Client: The target is a bacterial DUF2958 domain-containing protein: MKLLSDEQAEKLPPLYATENIATKDKIVKIKFFTPDSNWTWYAVEYDKNEKIFFGFVNGHYPEWGYFSLEELEQIKGPLGLHIERDIHFKEQPFGQIKELQ

The starting nanobody, numbered sequentially along its chain, is: EVQLVESGGGLVQPGGSLTLSCAASGFTISNNMFAWYRQAPGKKRELVAGILSSGSLIYMDSVKGRFTISRDNAKNSVYLQMNSLRAEDTAVYYCATMVEYISRGEDIIGLQILWGQGTLVTVSS

Co-folded model of the target and the binder:
Amino acid sequence: MKLLSDEQAEKLPPLYATENIATKDKIVKIKFFTPDSNWTWYAVEYDKNEKIFFGFVNGHYPEWGYFSLEELEQIKGPLGLHIERDIHFKEQPFGQIKELQ
Amino acid sequence: EVQLVESGGGLVQPGGSLTLSCAASGFTISNNMFAWYRQAPGKKRELVAGILSSGSLIYMDSVKGRFTISRDNAKNSVYLQMNSLRAEDTAVYYCATMVEYISRGEDIIGLQILWGQGTLVTVSS
Repeated sequence: MKLLSDEQAEKLPPLYATENIATKDKIVKIKFFTPDSNWTWYAVEYDKNEKIFFGFVNGHYPEWGYFSLEELEQIKGPLGLHIERDIHFKEQPFGQIKELQ
Repeated sequence: EVQLVESGGGLVQPGGSLTLSCAASGFTISNNMFAWYRQAPGKKRELVAGILSSGSLIYMDSVKGRFTISRDNAKNSVYLQMNSLRAEDTAVYYCATMVEYISRGEDIIGLQILWGQGTLVTVSS
């Protein structure tokens, strides 16, 4: 399942582009989620060549780190559902995301 | 290391009952989604029951009214109560959830389905 359009990829800054921006102020551009589990990914940066994001992953452990577009596109949850992009998510600063408060 | 361990399987007569347990270690089950699957000899593994992170419950049609999935966060365990067992319920039962792993060689946060080793349920006279 394709999760990222070329237009969306162009709008994400490259890896390390936000390193001098405070965590709460980093702009989360895209959210992915598992429809049959409680995992979410909040993407801030993206490398088009490696297809690697930097962002926040909320699963068993809430943590910042890197995650792979290709791995997200391949995986199915325990009920056989693919990961989806939240089309209702509006880009916003990380510190303002209400579901993470 | 994270793992799931099923227990409670065994030999039971038709009409009998069993309680399967799925103990999680290495992580807290909290509001995680869990599923029970079963696989009979020569058949594909099939979803039996699920408990979503919301607490919503899902059952395959053939087990509705006979099986009950539940979660006990204090014991870090998920259960499947099986009543009115039938020969067709004979299978290896697995529990499953989603867990994090680090992709080898890349320091990438990955995600995979974690399966238990399974517990055998035999329904026979």

Consultant: Every structure and binding outcome here is a prediction, with no experimental measurement behind it.

Client: The first candidate combines N31Y, V99F and I113Y. Binder Val99 rests on target His60, while Asn31 grazes target Asn38 and Ile113 skims the target's Lys76–Pro78 loop. True or false: these swaps weaken binding.

Consultant: True, predicted binding is weaker. No reliable pose emerges. All three side chains grow, so crowding is possible, but no single swap can be blamed.

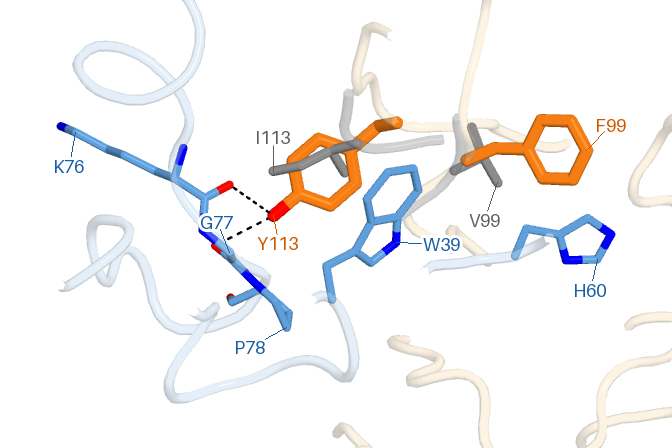
I113Y and V99F near target Trp39, His60 and Pro78, with old side chains gray, new ones orange and target residues blue. These views use one predicted model apiece and draw its polar contacts as dashes; the text follows the consensus of the predictions, so the two can differ.

Client: Binder Ile58, in CDR2, only brushes target Leu79. What's the likely effect of I58M?

Consultant: Likely no real change, so the parent stays. Methionine is just as peripheral, which may explain the tolerance, although binder Leu52 now settles against target Asp36.

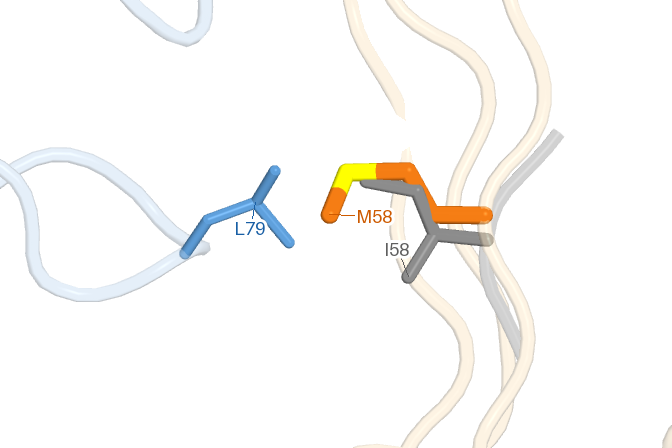
I58M beside target Leu79.

Client: Binder Phe27 touches target His60. In CDR3, Ile109 lies against target Val57, Glu63 and Gly65 and pairs backbones with Tyr66, while Leu111 meets target Trp39, Trp41 and Ile75. What is the expected outcome of F27Q, I109V and L111G?

Consultant: Probably greatly diminished binding, with no dependable pose. Each swap removes nonpolar surface from a contact, a plausible cost, though their shares can't be separated.

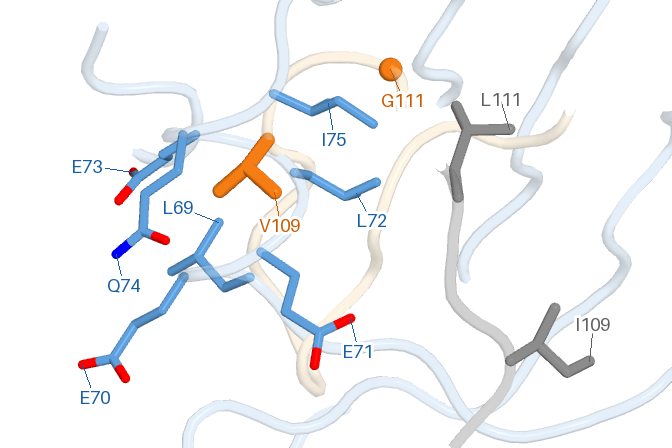
I109V and L111G laid onto the parent's pose, near target Leu69 through Ile75.

Client: Binder Asn32 hydrogen-bonds to target His60, Leu52 grazes target Asp36 and Leu79, and Ile108 sits against target Ile52, Tyr66 and Phe67. Do N32Y, L52N and I108N make the association less stable?

Consultant: Yes, the modelled association is far less stable, and its geometry is uncertain. Polar asparagine may suit the hydrophobic patch under binder position 108 poorly, but the other swaps could contribute.

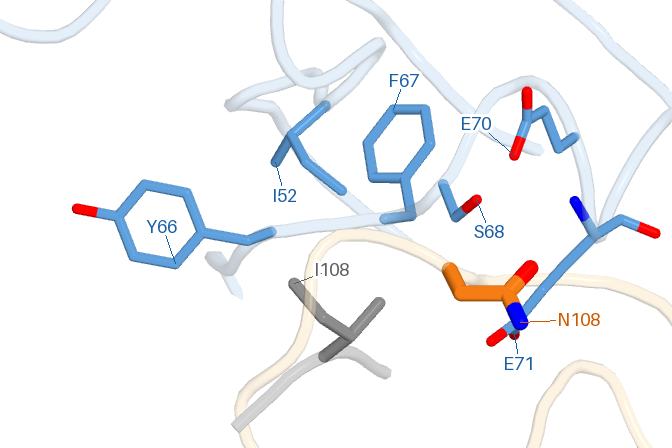
I108N laid onto the parent's pose, by target Ile52, Tyr66 and Phe67.

Client: Binder Phe27 and Val99 both lean on target His60, and Tyr101 just reaches target Glu71. Your verdict on F27E, V99I and Y101F: a help, a hindrance, or neither?

Consultant: A predicted hindrance. Replacing an aromatic contact with a charge might matter, but without a trustworthy pose the cause stays open.

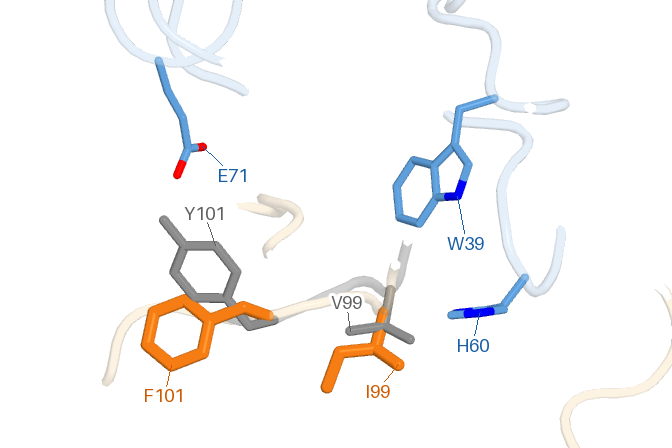
V99I and Y101F with target Trp39, His60 and Glu71.

Client: I58F and I108W change the binder residues that skim target Leu79 and cover target Ile52, Tyr66 and Phe67, respectively. True or false: the pair weakens binding.

Consultant: True, computed binding is much weaker, and no clear placement emerges. Both sites stay hydrophobic, so the size or shape of either ring may be the trouble.

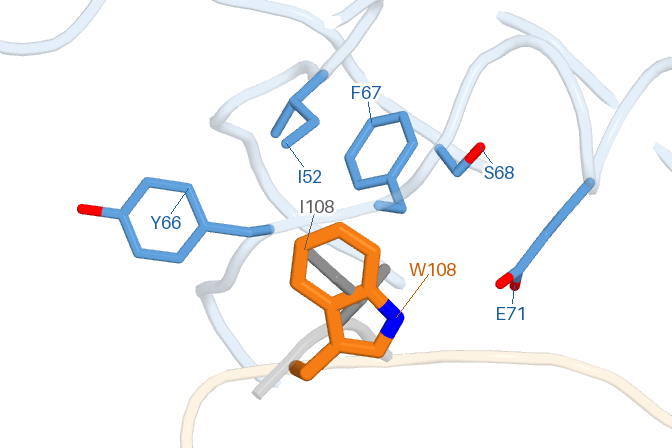
I108W near target Ile52, Tyr66 and Phe67.

Client: Binder Thr97, at the base of CDR3, lightly touches target Pro78. What's the likely effect of T97K?

Consultant: Likely a large loss in binding. The pose is unresolved, but a long, charged lysine may lack room or a partner beside this largely nonpolar loop.

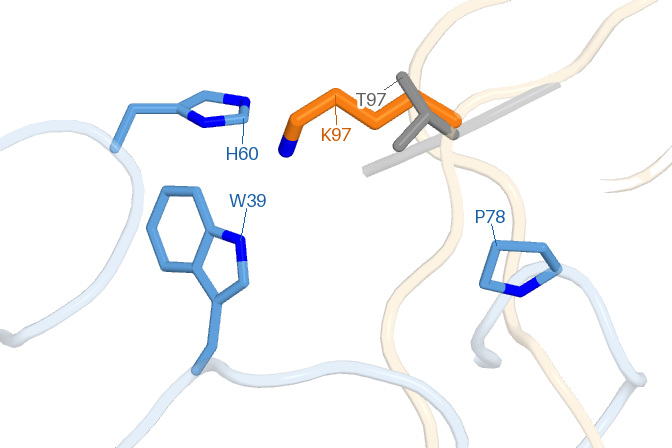
T97K laid onto the parent's pose, near target Trp39, His60 and Pro78.

Client: Binder Met33, in CDR1, presses against target Asp36, Ser37, Pro78 and Leu79. What outcome is expected from M33G?

Consultant: Probably much improved binding, and this becomes the parent. Gly33's backbone hydrogen-bonds to target Ser37, and binder Ser53 bonds to that serine's backbone. Binder Tyr37 and Met98 lose packing against target Pro78, but removing methionine's bulk seems to allow a closer fit around target Ser37.

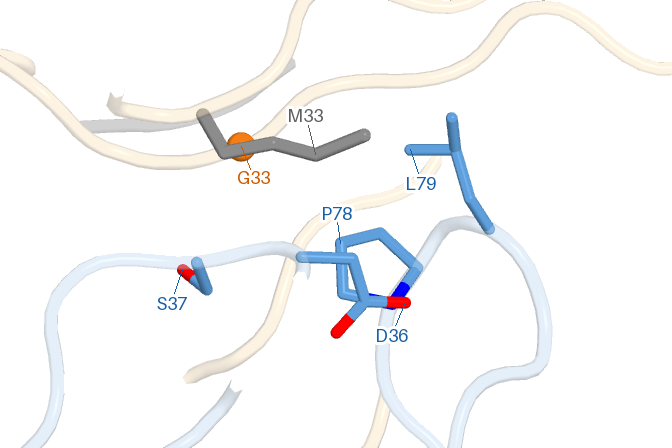
M33G among target Asp36, Ser37, Pro78 and Leu79.

Client: Binder Leu111 now rests on target Trp39 and Trp41, its backbone bonded to target Glu71. Does L111H make the association less stable?

Consultant: Yes, it is predicted to be less stable. Histidine keeps those contacts and adds hydrogen bonds to target Trp41 and Glu71, while binder Tyr101 loses its bond to Glu71. The new bonds may not repay the cost of burying a polar ring.

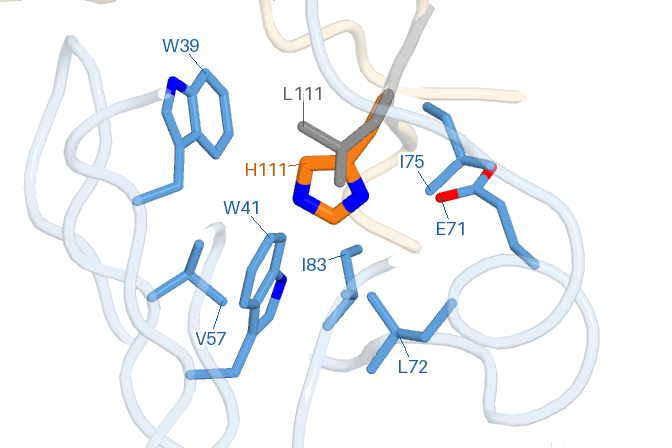
L111H with target Trp39, Trp41 and Glu71.

Client: Binder Ala35 nestles against target Pro78 and Leu79. Is A35L a help, a hindrance, or neither?

Consultant: A major hindrance in the prediction, leaving no credible pose. Alanine already reaches the loop, so leucine probably overfills the space.

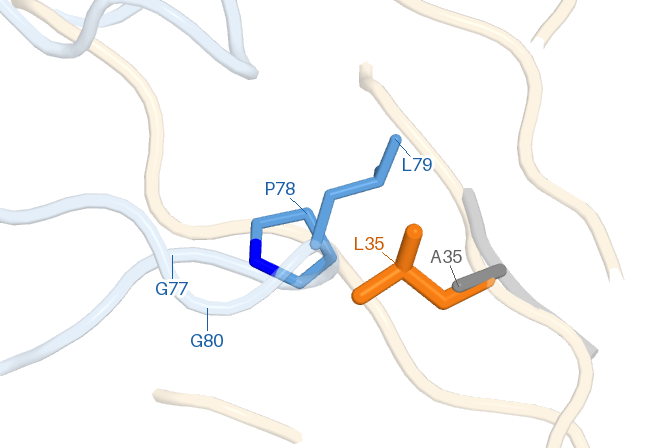
A35L laid onto the parent's pose, beside target Pro78 and Leu79.

Client: Binder Ile109 covers target Val57, Glu63 and Gly65 and shares a backbone hydrogen bond with target Tyr66. True or false: I109P weakens binding.

Consultant: True, expected binding is far weaker, with no settled pose. Proline lacks an amide hydrogen and constrains the backbone, so it plausibly disrupts pairing with the target strand.

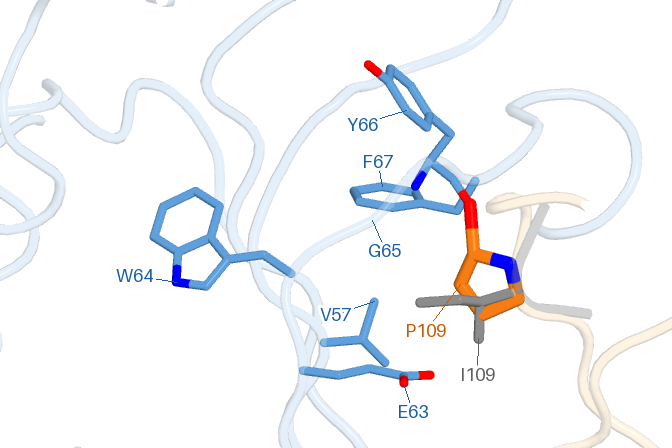
I109P by target Val57, Glu63, Gly65 and Tyr66.

Client: Binder Gly33 bonds to target Ser37 through its backbone. What's the likely effect of G33A?

Consultant: Likely little change, and glycine stays. Alanine rests on Ser37 in place of that bond, and binder Ser53 shifts its hydrogen bond to target Asn38's backbone. Apparently a methyl group fits where methionine is too bulky.

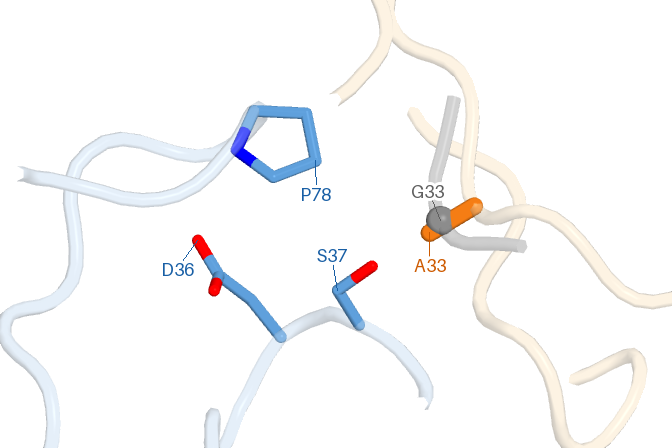
G33A near target Asp36, Ser37 and Pro78.

Client: Binder Leu52 contacts target Asp36 and Leu79, and Met98 lies against target Thr34, Trp39 and Ile75. What is the expected outcome of L52Y with M98D?

Consultant: Probably far stronger binding, and both swaps join the parent. Tyr52 keeps leucine's partners. Asp98 hydrogen-bonds to target Ser37 and Trp39, and through its backbone to His60. Binder Glu100 also gains contact with target Tyr61, and Leu111 with target Ile75. A carboxylate suits hydroxyl and indole donors, which may explain the gain, though neither swap is isolated.

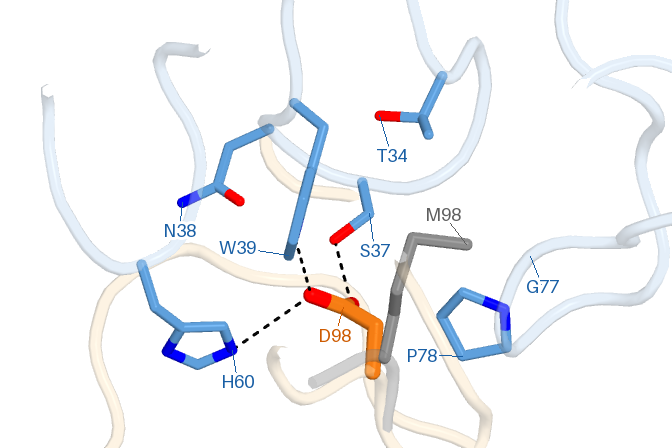
M98D with target Ser37, Trp39 and His60.

Client: Binder Leu111 sits among target Trp39, Trp41 and Ile75. Does L111G alone destabilize the association?

Consultant: Yes, computed stability falls sharply. Glycine leaves both tryptophans and only grazes Ile75. Together with the histidine result, this suggests the hollow needs nonpolar bulk.

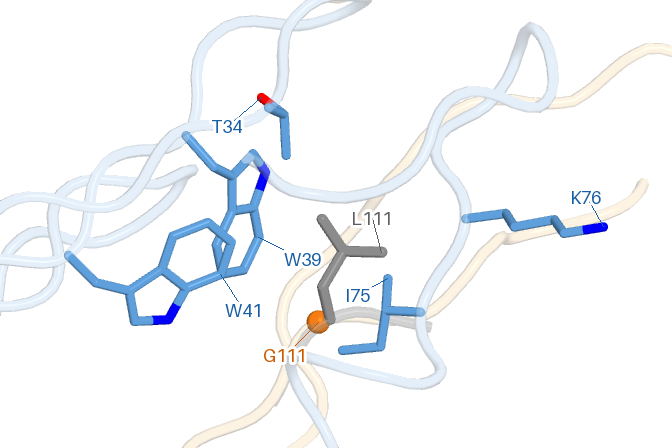
L111G beside target Trp39, Trp41 and Ile75.

Client: Binder Ile109 still contacts target Val57, Glu63 and Gly65 and pairs with Tyr66. Could you give me your verdict on I109S: help, hindrance, or neither?

Consultant: A large predicted hindrance. Serine preserves the backbone bond but loses the packing, so strand pairing alone appears insufficient.

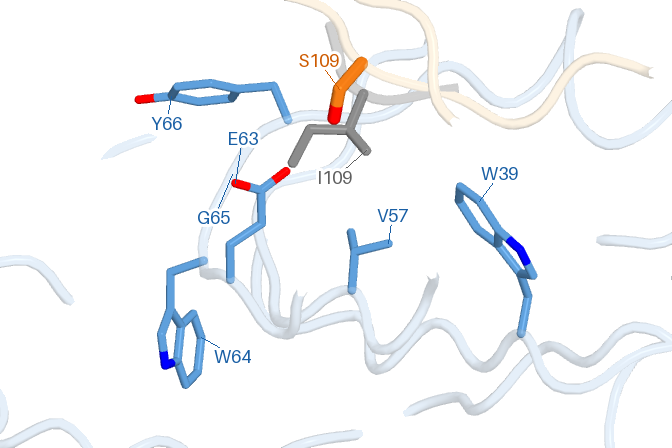
I109S near target Val57, Glu63, Gly65 and Tyr66.

Client: Binder Ser30 skims target Asn38, Gln112 skims target Ile75, and binder Ile102 has no consistent partner. True or false: S30M, I102R and Q112R weaken binding.

Consultant: False, predicted binding is stronger, and all three enter the parent. Arg102 forms a salt bridge with target Glu63, while Met30 merely brushes target His60 and Arg112 holds no lasting contact. Binder Ser103 also bonds to target Glu71, and binder Arg104 pairs with target Glu50. Better charge matching is a plausible reason, especially with binder Glu100 near Glu63, but the credit belongs to the set.

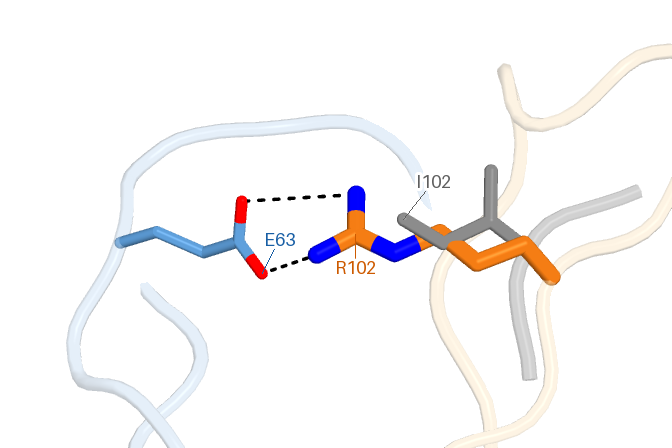
I102R with target Glu63.

Client: Binder Ser53 touches target Ser37 and Asn38 and bonds to Ser37's backbone. What's the likely effect of S53H?

Consultant: Likely no real difference, so serine stays. Histidine touches both residues without the hydrogen bond; perhaps its broader surface compensates.

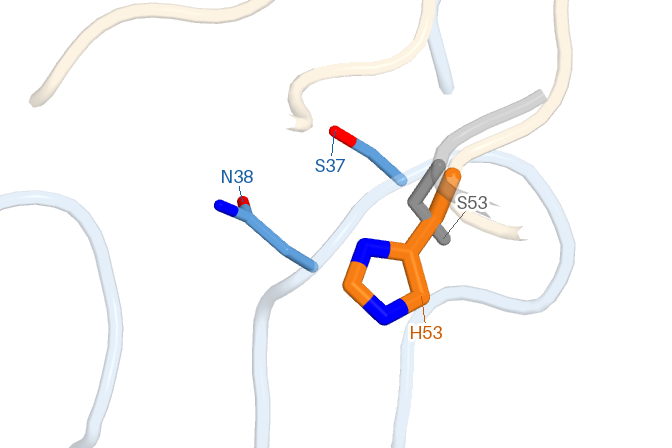
S53H beside target Ser37 and Asn38.

Client: Binder Asn32 now grazes target Ser37, Asn38 and His60, Tyr52 meets target Asp36 and Leu79, and Ile108 covers target Ile52, Tyr66, Phe67 and Ser68. What outcome is expected from N32Y, Y52F and I108L?

Consultant: Probably unchanged binding, so the parent stands. Tyr32 lies against target Asn38, Trp39, Gly59 and His60, bonding to Gly59's backbone, and Phe52 adds target Leu81. However, Leu108 gives up target Phe67 and Ser68, and binder Asn31 releases Asn38. Gains and losses may cancel.

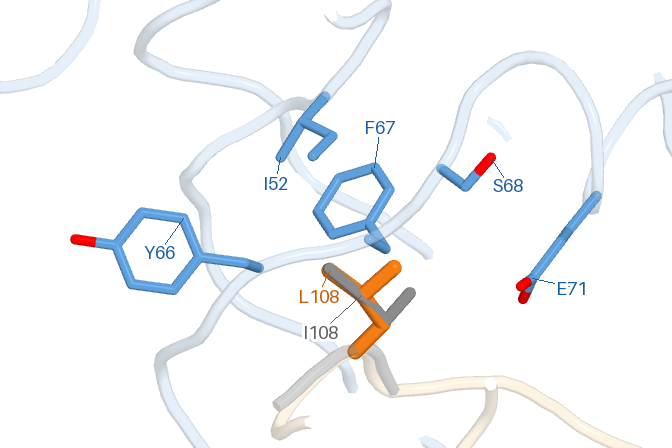
I108L near target Ile52, Tyr66, Phe67 and Ser68.

Client: Which candidate ranks highest overall?

Consultant: The one carrying S30M, M33G, L52Y, M98D, I102R and Q112R, predicted to bind far better than the start: EVQLVESGGGLVQPGGSLTLSCAASGFTIMNNGFAWYRQAPGKKRELVAGIYSSGSLIYMDSVKGRFTISRDNAKNSVYLQMNSLRAEDTAVYYCATDVEYRSRGEDIIGLRILWGQGTLVTVSS

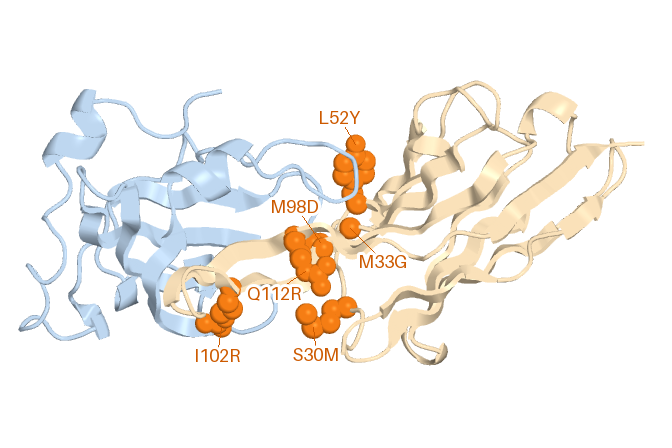
The final complex, target pale blue and binder pale orange, with side chains that differ from the start as orange spheres.

Client: What does this target want from a binder?

Consultant: The predictions favor hydrophobic anchors in CDR3: Leu111 against target Trp39, Trp41 and Ile75, and Ile109 over target Val57, its backbone paired with Tyr66. An aliphatic residue at binder position 108 seems to suit target Ile52 and Tyr66, though that evidence comes from combined swaps.

With the same caveat, they favor polar partners nearby: binder Asp98 for target Ser37 and Trp39, and binder Arg102 for target Glu63. Binder positions 33 and 35 do best small, apparently letting the target's loops approach, while 53 and 58 tolerate some change.

They argue against bulk at binder positions 33 and 35, lysine at 97, proline or serine at 109, and glycine or histidine at 111. At the anchors, hydrogen bonds appear to be no substitute for a well-fitted nonpolar side chain.